An arginine on a helix of alpha-ribazole phosphatase marks the site studied here, with a second arginine one turn away and several tryptophans and histidines nearby. The binder is an antibody Fv. All structures and binding effects described here come from computation, and none has been measured in a laboratory.

Target sequence: MRLFLVRHGQTEANLSGVFCGTTDVHLTEIGVAQARQVADWLKDIDFTSAACSGLARAKQTADIVLQSHALTAVPDTTLNEMHFGDWEMRHHRDLQREDAENWAAWVADWQHARPTAGESFPEFSMRIERAAQALLTQNNVQGNHLWVAHQGALSLLLAKLLAMPAAAMWHFHFEQGTYSVLDIQDGCVTLRAFNQRTSWQLESRE

Starting Fv: VH: EVTLKESGPALVKPTQTLTLTCTFSGFVPNKLGIYDGWIRQPPGKALEWLANINEDHIKHYNPSLKNRLTISKDTSKNQVVLTMTNMDPVDTATYYCARAQLGLFYVWGQGTMVTVSS VL: DIQMTQSPSSLSASVGDRVTITCLASEDIKGDVAWYQQKPGKAPKLLIYAADNLQSGVPSRFSGSGSGTDYTLTISSLQPEDFATYYCQQYRYNVYTFGGGTKVEIK

Backbone model:
Amino acid sequence: MRLFLVRHGQTEANLSGVFCGTTDVHLTEIGVAQARQVADWLKDIDFTSAACSGLARAKQTADIVLQSHALTAVPDTTLNEMHFGDWEMRHHRDLQREDAENWAAWVADWQHARPTAGESFPEFSMRIERAAQALLTQNNVQGNHLWVAHQGALSLLLAKLLAMPAAAMWHFHFEQGTYSVLDIQDGCVTLRAFNQRTSWQLESRE
Amino acid sequence: EVTLKESGPALVKPTQTLTLTCTFSGFVPNKLGIYDGWIRQPPGKALEWLANINEDHIKHYNPSLKNRLTISKDTSKNQVVLTMTNMDPVDTATYYCARAQLGLFYVWGQGTMVTVSS
Amino acid sequence: DIQMTQSPSSLSASVGDRVTITCLASEDIKGDVAWYQQKPGKAPKLLIYAADNLQSGVPSRFSGSGSGTDYTLTISSLQPEDFATYYCQQYRYNVYTFGGGTKVEIK
Repeated sequence: MRLFLVRHGQTEANLSGVFCGTTDVHLTEIGVAQARQVADWLKDIDFTSAACSGLARAKQTADIVLQSHALTAVPDTTLNEMHFGDWEMRHHRDLQREDAENWAAWVADWQHARPTAGESFPEFSMRIERAAQALLTQNNVQGNHLWVAHQGALSLLLAKLLAMPAAAMWHFHFEQGTYSVLDIQDGCVTLRAFNQRTSWQLESRE
Repeated sequence: EVTLKESGPALVKPTQTLTLTCTFSGFVPNKLGIYDGWIRQPPGKALEWLANINEDHIKHYNPSLKNRLTISKDTSKNQVVLTMTNMDPVDTATYYCARAQLGLFYVWGQGTMVTVSS
Repeated sequence: DIQMTQSPSSLSASVGDRVTITCLASEDIKGDVAWYQQKPGKAPKLLIYAADNLQSGVPSRFSGSGSGTDYTLTISSLQPEDFATYYCQQYRYNVYTFGGGTKVEIK
């Protein structure tokens, strides 16, 4: 299968620099324009299926990317961004003082920490692992597939698909207004393209 | 360990546009809340923040100067570029590139002196 | 715009003196204050963040305090390397402002 990964367009939470996981914010005008640019680059791709996270910003991005296609992305909550609990819609400068102990613990060891009343990183990692294993264990899946999600979810998914440690997710910055491409064959994953800003080539030959 | 280096003209004529480039070297393992930007200091005067930009190209400008400032980021060259229009002798200053994490400017370039004069 | 009014603008002191520098914000900035040291011909260096936290590698003779609008940098026993200009900075919002600076000179 060929998998196209897209990060949702810009939101007000991105502009203000707050933590945003499951809080259901919408795209800005720039975020809509970013999704339209991706739609233009992928308009000639014949998608067999599409999925997005259950969050409005991902669904809105997916609807725009697929605007010239005869399918709708299926929401999948395993692709949601990490739930930040009491940290949702708060700036790190406020958390540094108002939740200092849990903030310090998270900064020191994010792989074992939990935002207050949120999803721990192990819980987040486990659900992204399930999404990765579903891709790796599929049989006879053909064609092009679109997934629209979030920076944390996509970067961790990519690390897991490439059999890398979770910390490798910090090396993968998914840019808004771009797409990335994976080939998945018999459990073998190849990163074909990352953060592309051009129409996709129709065929790749070996 | 990140290092920053400013480059651009040392002398600019009034009304001309100044273009400054900041080039980064080194790696940061935690990229949470990183903004790169520009701060200037006229000779013998206080620091003045100009603009910043992050990895998502989210930009902030000093409100008193925003009509004259443009900041951009070229990740392929590890560069942040500042453009300042309609330069005036009062804009004579040392211009610093700086990296902020979580609002704190923890890494600074050495600065480049820009003189605006006929 | 949050204005930062720093005082004094300059002071003269001897090695071993206790030095106090104040910074007044035009509104409550909830402790989002940083202090920088700048030596002549050099870029500023971060000393204090969040009003009272020492940056790694900063000597313990430096301390910060304050809340609301009123903030203070203290050097408990001035050393020869501490003669410099000091700046406060607010980072409460995405528009940053610096104080006017305090030049600490040898007496």

Binder residues carry the prefix HC for the heavy chain or LC for the light chain, and are numbered sequentially along each chain. Each candidate is built from, and compared with, the template, meaning the best design so far. At the start, the LC loops face the two arginines, target R93 and R97, while the HC loops meet the aromatic residues and reach target R7.

The first candidate combines HC F27T with LC Y91Q, and predicted binding is much weaker. In the template, HC F27 in CDR-H1 rests against target H171, and LC Y91 in CDR-L3 makes a backbone hydrogen bond to target R93. The candidate has no reliable modelled pose, and the loss of either ring, or both, could be responsible.

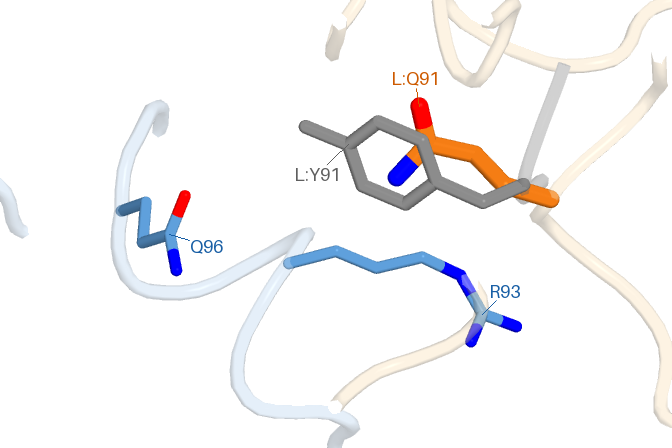
LC Y91Q beside target R93 and Q96, with the old side chain in gray, the new one in orange and target residues in blue. Dashes in these pictures mark polar contacts in a single prediction; a bond that most other predictions lack is treated as absent in the text.

HC D56S, in CDR-H2, gives a much poorer predicted binder. The aspartate forms a salt bridge with target R7 and a hydrogen bond with target H173. The new contacts are uncertain, but a short, neutral serine cannot replace the charge pairing, which probably explains the loss.

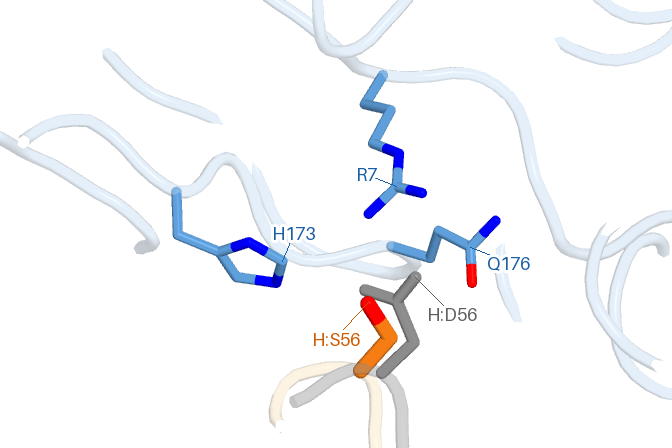
HC D56S laid onto the template's pose, with target R7, H173 and Q176.

Pairing HC L102I with HC G103L in CDR-H3 has a negative predicted effect. HC L102 lies against target H92 and W103, while HC G103 only grazes that histidine. Branching near the backbone or added bulk in place of glycine might distort the loop, though no dependable pose is available to check this.

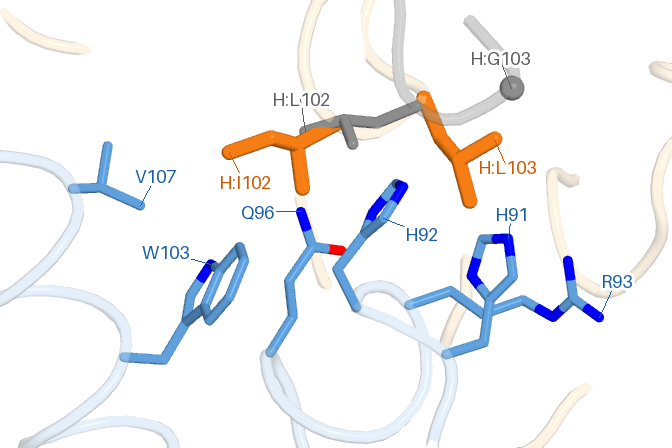
HC L102I and G103L near target H92, Q96 and W103.

With HC P29N and LC Y49L, predicted binding is weaker. HC P29 brushes target W170, and the framework residue LC Y49 has no consistent target contact. These contacts do not explain the result, and the candidate cannot be placed with confidence.

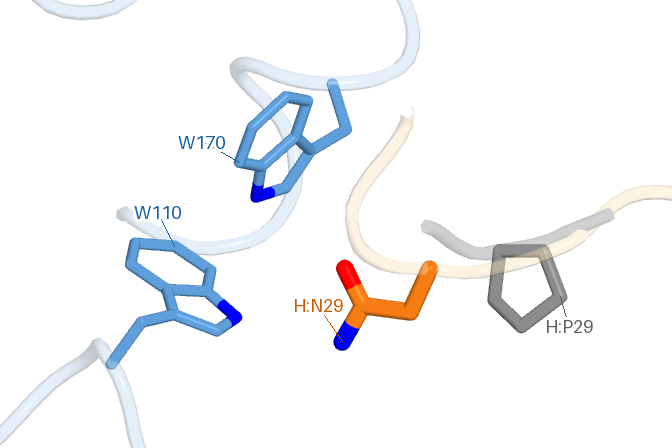
HC P29N with target W110 and W170.

LC R92Y makes a poorer predicted binder. The arginine has a backbone hydrogen bond to target R93 and a salt bridge with target D94, but also sits near the like charge of target R97. Tyrosine's placement is unclear. Losing the salt bridge plausibly costs more than relieving the repulsion gains.

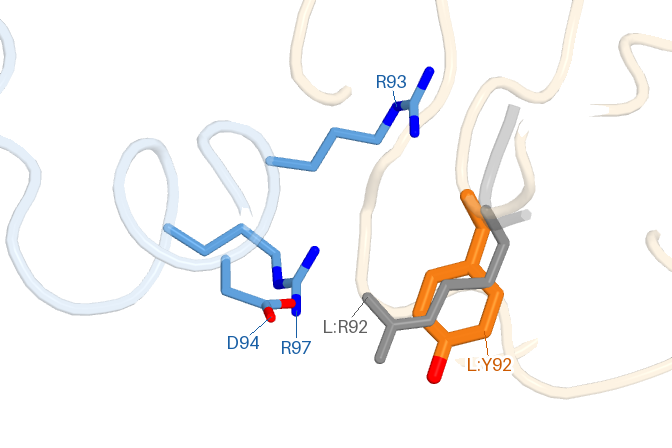
LC R92Y among target R93, D94 and R97.

When LC R92Y is joined by LC Y93G, the predicted effect is again negative. LC Y93 has only a glancing contact with target R93. No trustworthy pose emerges, but glycine offers nothing to replace the charge that paired with target D94. The starting design remains the template.

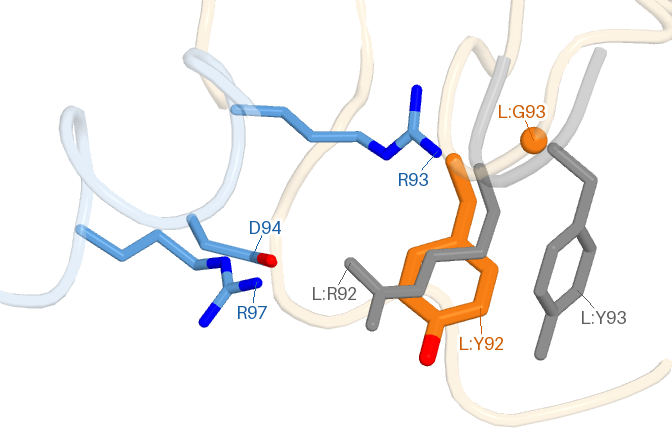
LC R92Y and Y93G with target R93, D94 and R97.

HC L102F makes predicted binding much stronger. Where leucine meets target H92 and W103, phenylalanine also reaches target F19 and W106 and forms backbone hydrogen bonds to target H92 and Q96. Its broad, flat ring seems to fill this aromatic pocket more completely. Elsewhere, HC F27 and HC L32 gain packing against target W170, as does LC Y91 against target R93. This candidate becomes the template.

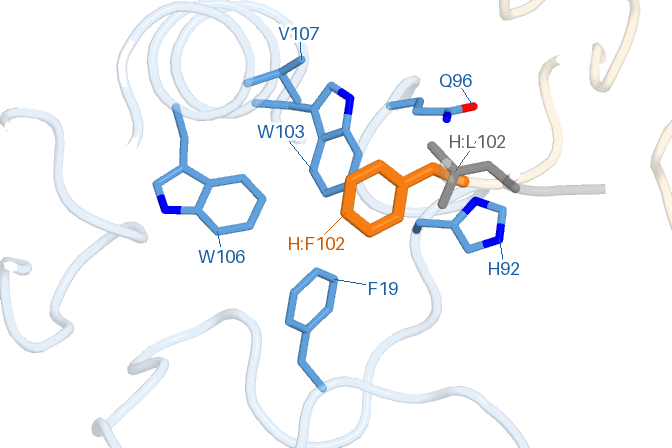
HC L102F among target F19, H92, Q96, W103 and W106.

The predicted effect of HC E55L is negative. In the template, this glutamate lies against target H173 and hydrogen bonds to it through both side chain and backbone. Leucine keeps only the packing, which suggests that the histidine is better served by a polar partner.

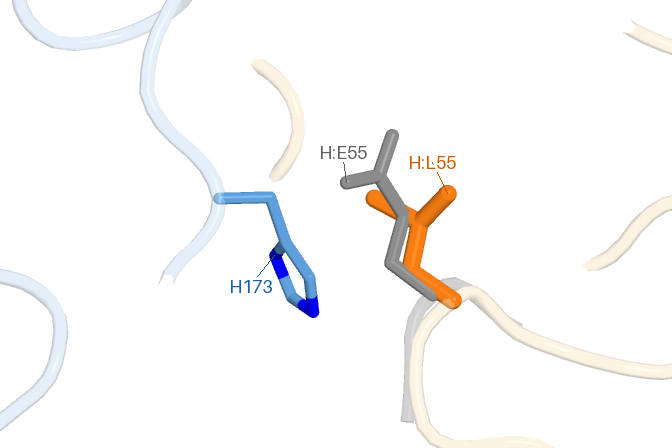
HC E55L next to target H173.

LC Y93V leaves predicted binding about the same. Tyrosine and valine both merely skim target R93, so the ring appears to contribute little. The mutation is not carried forward.

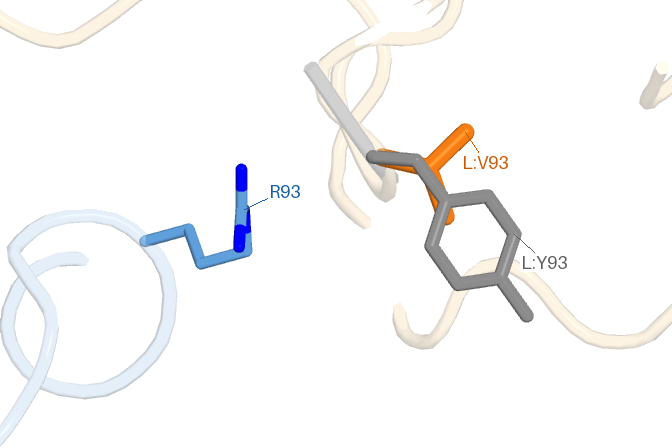
LC Y93V beside target R93.

The candidate carrying HC F102I is a much poorer predicted binder. It gives up the ring that nestles among target F19, H92, W103 and W106, and its pose becomes uncertain. Since phenylalanine outperforms both leucine and isoleucine, size and shape probably matter here beyond hydrophobicity alone.

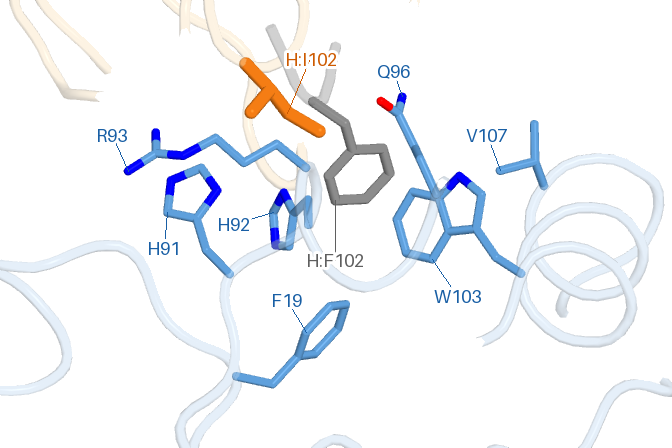
HC F102I with target F19, H92, Q96 and W103.

For HC N30L, the predicted effect is neutral. Asparagine contacts target W110 and W170, and leucine adds target W106. However, HC K31 loses its hydrogen bond to the backbone of target W170, and HC F102 loses contact with target F19. The gain and losses may cancel, and the template keeps asparagine.

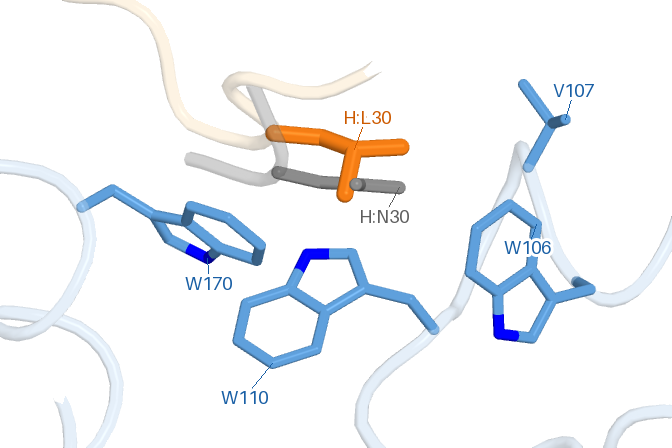
HC N30L near target W106, W110 and W170.

Predicted binding is weaker with HC F27N. Phenylalanine covers target W170 and H171, whereas the smaller, polar asparagine hardly reaches the histidine. Lost packing between rings is the likely cause, and it may also have contributed when HC F27T was tried in a pair.

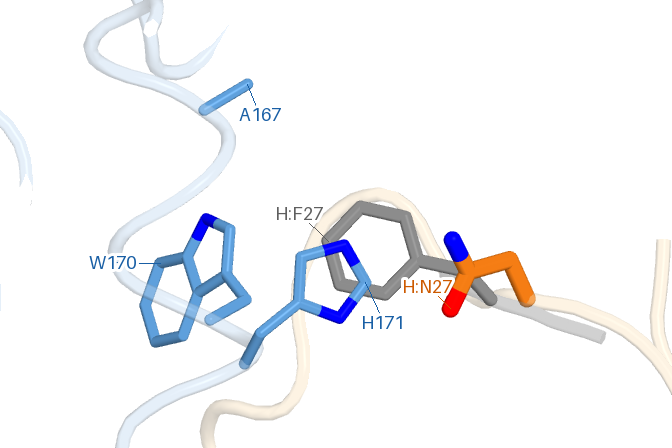
HC F27N beside target A167, W170 and H171.

HC K31T makes no appreciable difference to predicted binding. Threonine still leans on target W170 but lacks lysine's hydrogen bond to that residue's backbone. HC P29 gains packing on the same tryptophan, perhaps in compensation. The template is unchanged.

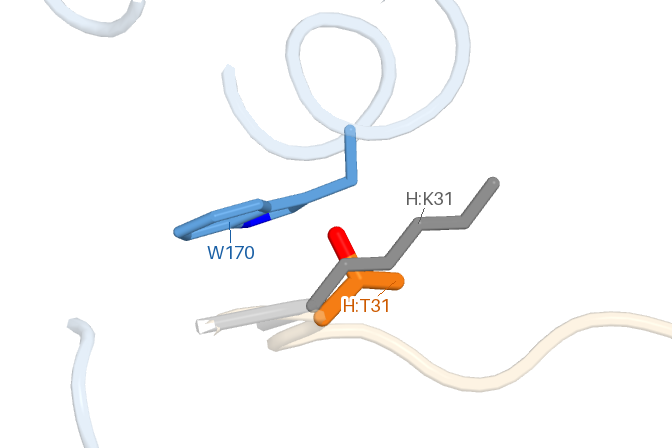
HC K31T next to target W170.

LC D32S, in CDR-L1, yields a better predicted binder. Aspartate sits against target R93 and forms a salt bridge with target R97, while serine only just reaches target R93. LC A50 now makes a backbone hydrogen bond to target R97 as LC K30 loses its own, LC Y91 gains packing on target Q96, and LC R92 is no longer close to the like charge of target R97. This rearrangement appears to be worth more than the lost salt bridge, and serine enters the template.

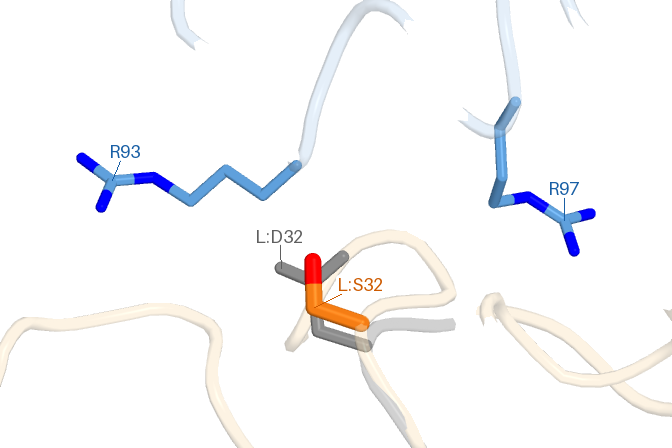
LC D32S with target R93 and R97.

Together, LC Y93T and LC N94D have a positive predicted effect. Both original residues make only marginal contact with target R93. Now LC T93 forms a backbone hydrogen bond to it, LC D94 forms a salt bridge with it, and LC Y91 gains a backbone hydrogen bond to it as well. An acid is a natural partner for arginine, but neither mutation is tested alone, so the credit belongs to the pair. Both are carried forward.

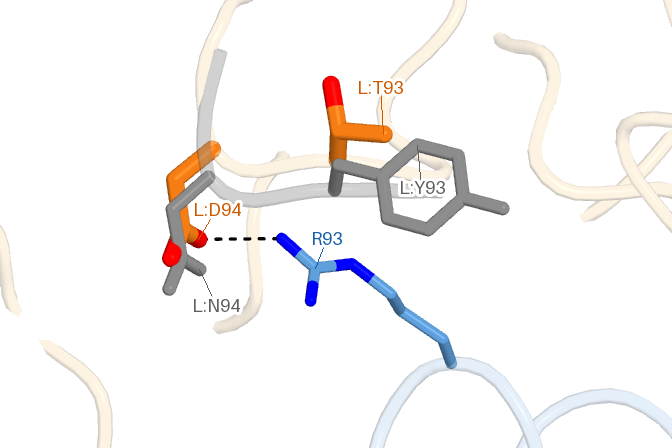
LC Y93T and N94D beside target R93.

The reversion LC S32D weakens predicted binding. Aspartate again presses against target R93, and LC K30 recovers its backbone hydrogen bond to target R97. However, the template's salt bridge between LC D52 and target R97 disappears, as does the packing of LC R92 on target R93. Serine is thus preferred in both backgrounds, possibly because it lets its neighbors engage the two target arginines more effectively.

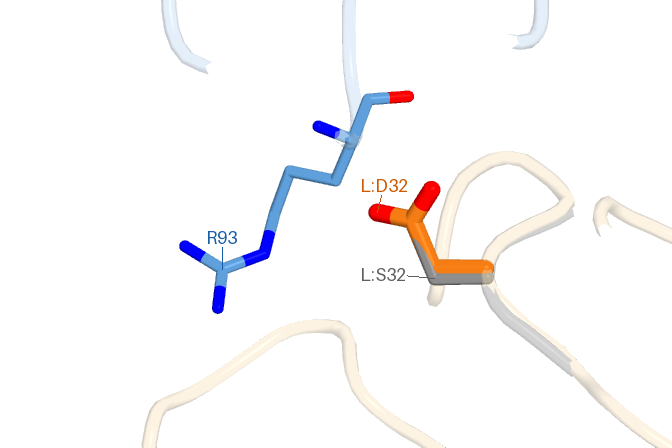
LC S32D next to target R93.

The best design overall carries HC L102F with LC D32S, Y93T and N94D. It is a much better predicted binder than the start, and its interface is modelled with confidence.

Final Fv: VH: EVTLKESGPALVKPTQTLTLTCTFSGFVPNKLGIYDGWIRQPPGKALEWLANINEDHIKHYNPSLKNRLTISKDTSKNQVVLTMTNMDPVDTATYYCARAQFGLFYVWGQGTMVTVSS VL: DIQMTQSPSSLSASVGDRVTITCLASEDIKGSVAWYQQKPGKAPKLLIYAADNLQSGVPSRFSGSGSGTDYTLTISSLQPEDFATYYCQQYRTDVYTFGGGTKVEIK

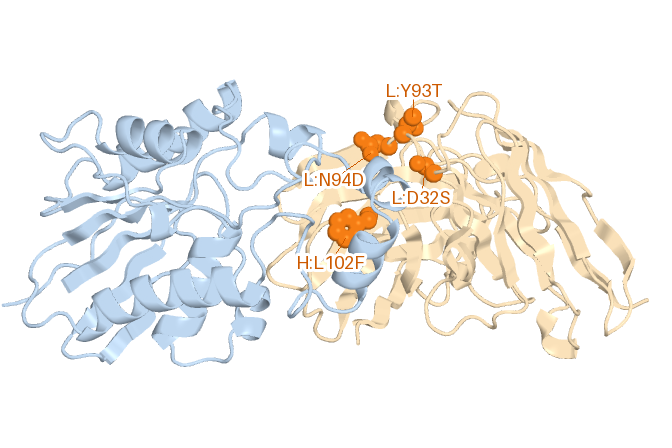
The whole final complex, with the target in pale blue, the binder in pale orange and side chains that differ from the start as orange spheres.

On the HC side, the predictions favor phenylalanine at position 102, in the pocket of target F19, H92, W103 and W106, and at position 27, against target W170 and H171. They also favor keeping the acids of CDR-H2, with HC D56 paired to target R7 and HC E55 hydrogen bonded to target H173. HC positions 30 and 31 tolerate the mutations tried.

On the LC side, they favor a small serine at position 32, arginine at 92 to pair with target D94, and threonine and aspartate together at 93 and 94 to engage target R93 alongside LC Y91. In this arrangement, LC A50 and LC D52 hold target R97. The predictions argue against aliphatic replacements for HC F102, a small polar residue at HC 27, removing the charges at HC 55, HC 56 or LC 92, and aspartate at LC 32, even where it forms a salt bridge of its own.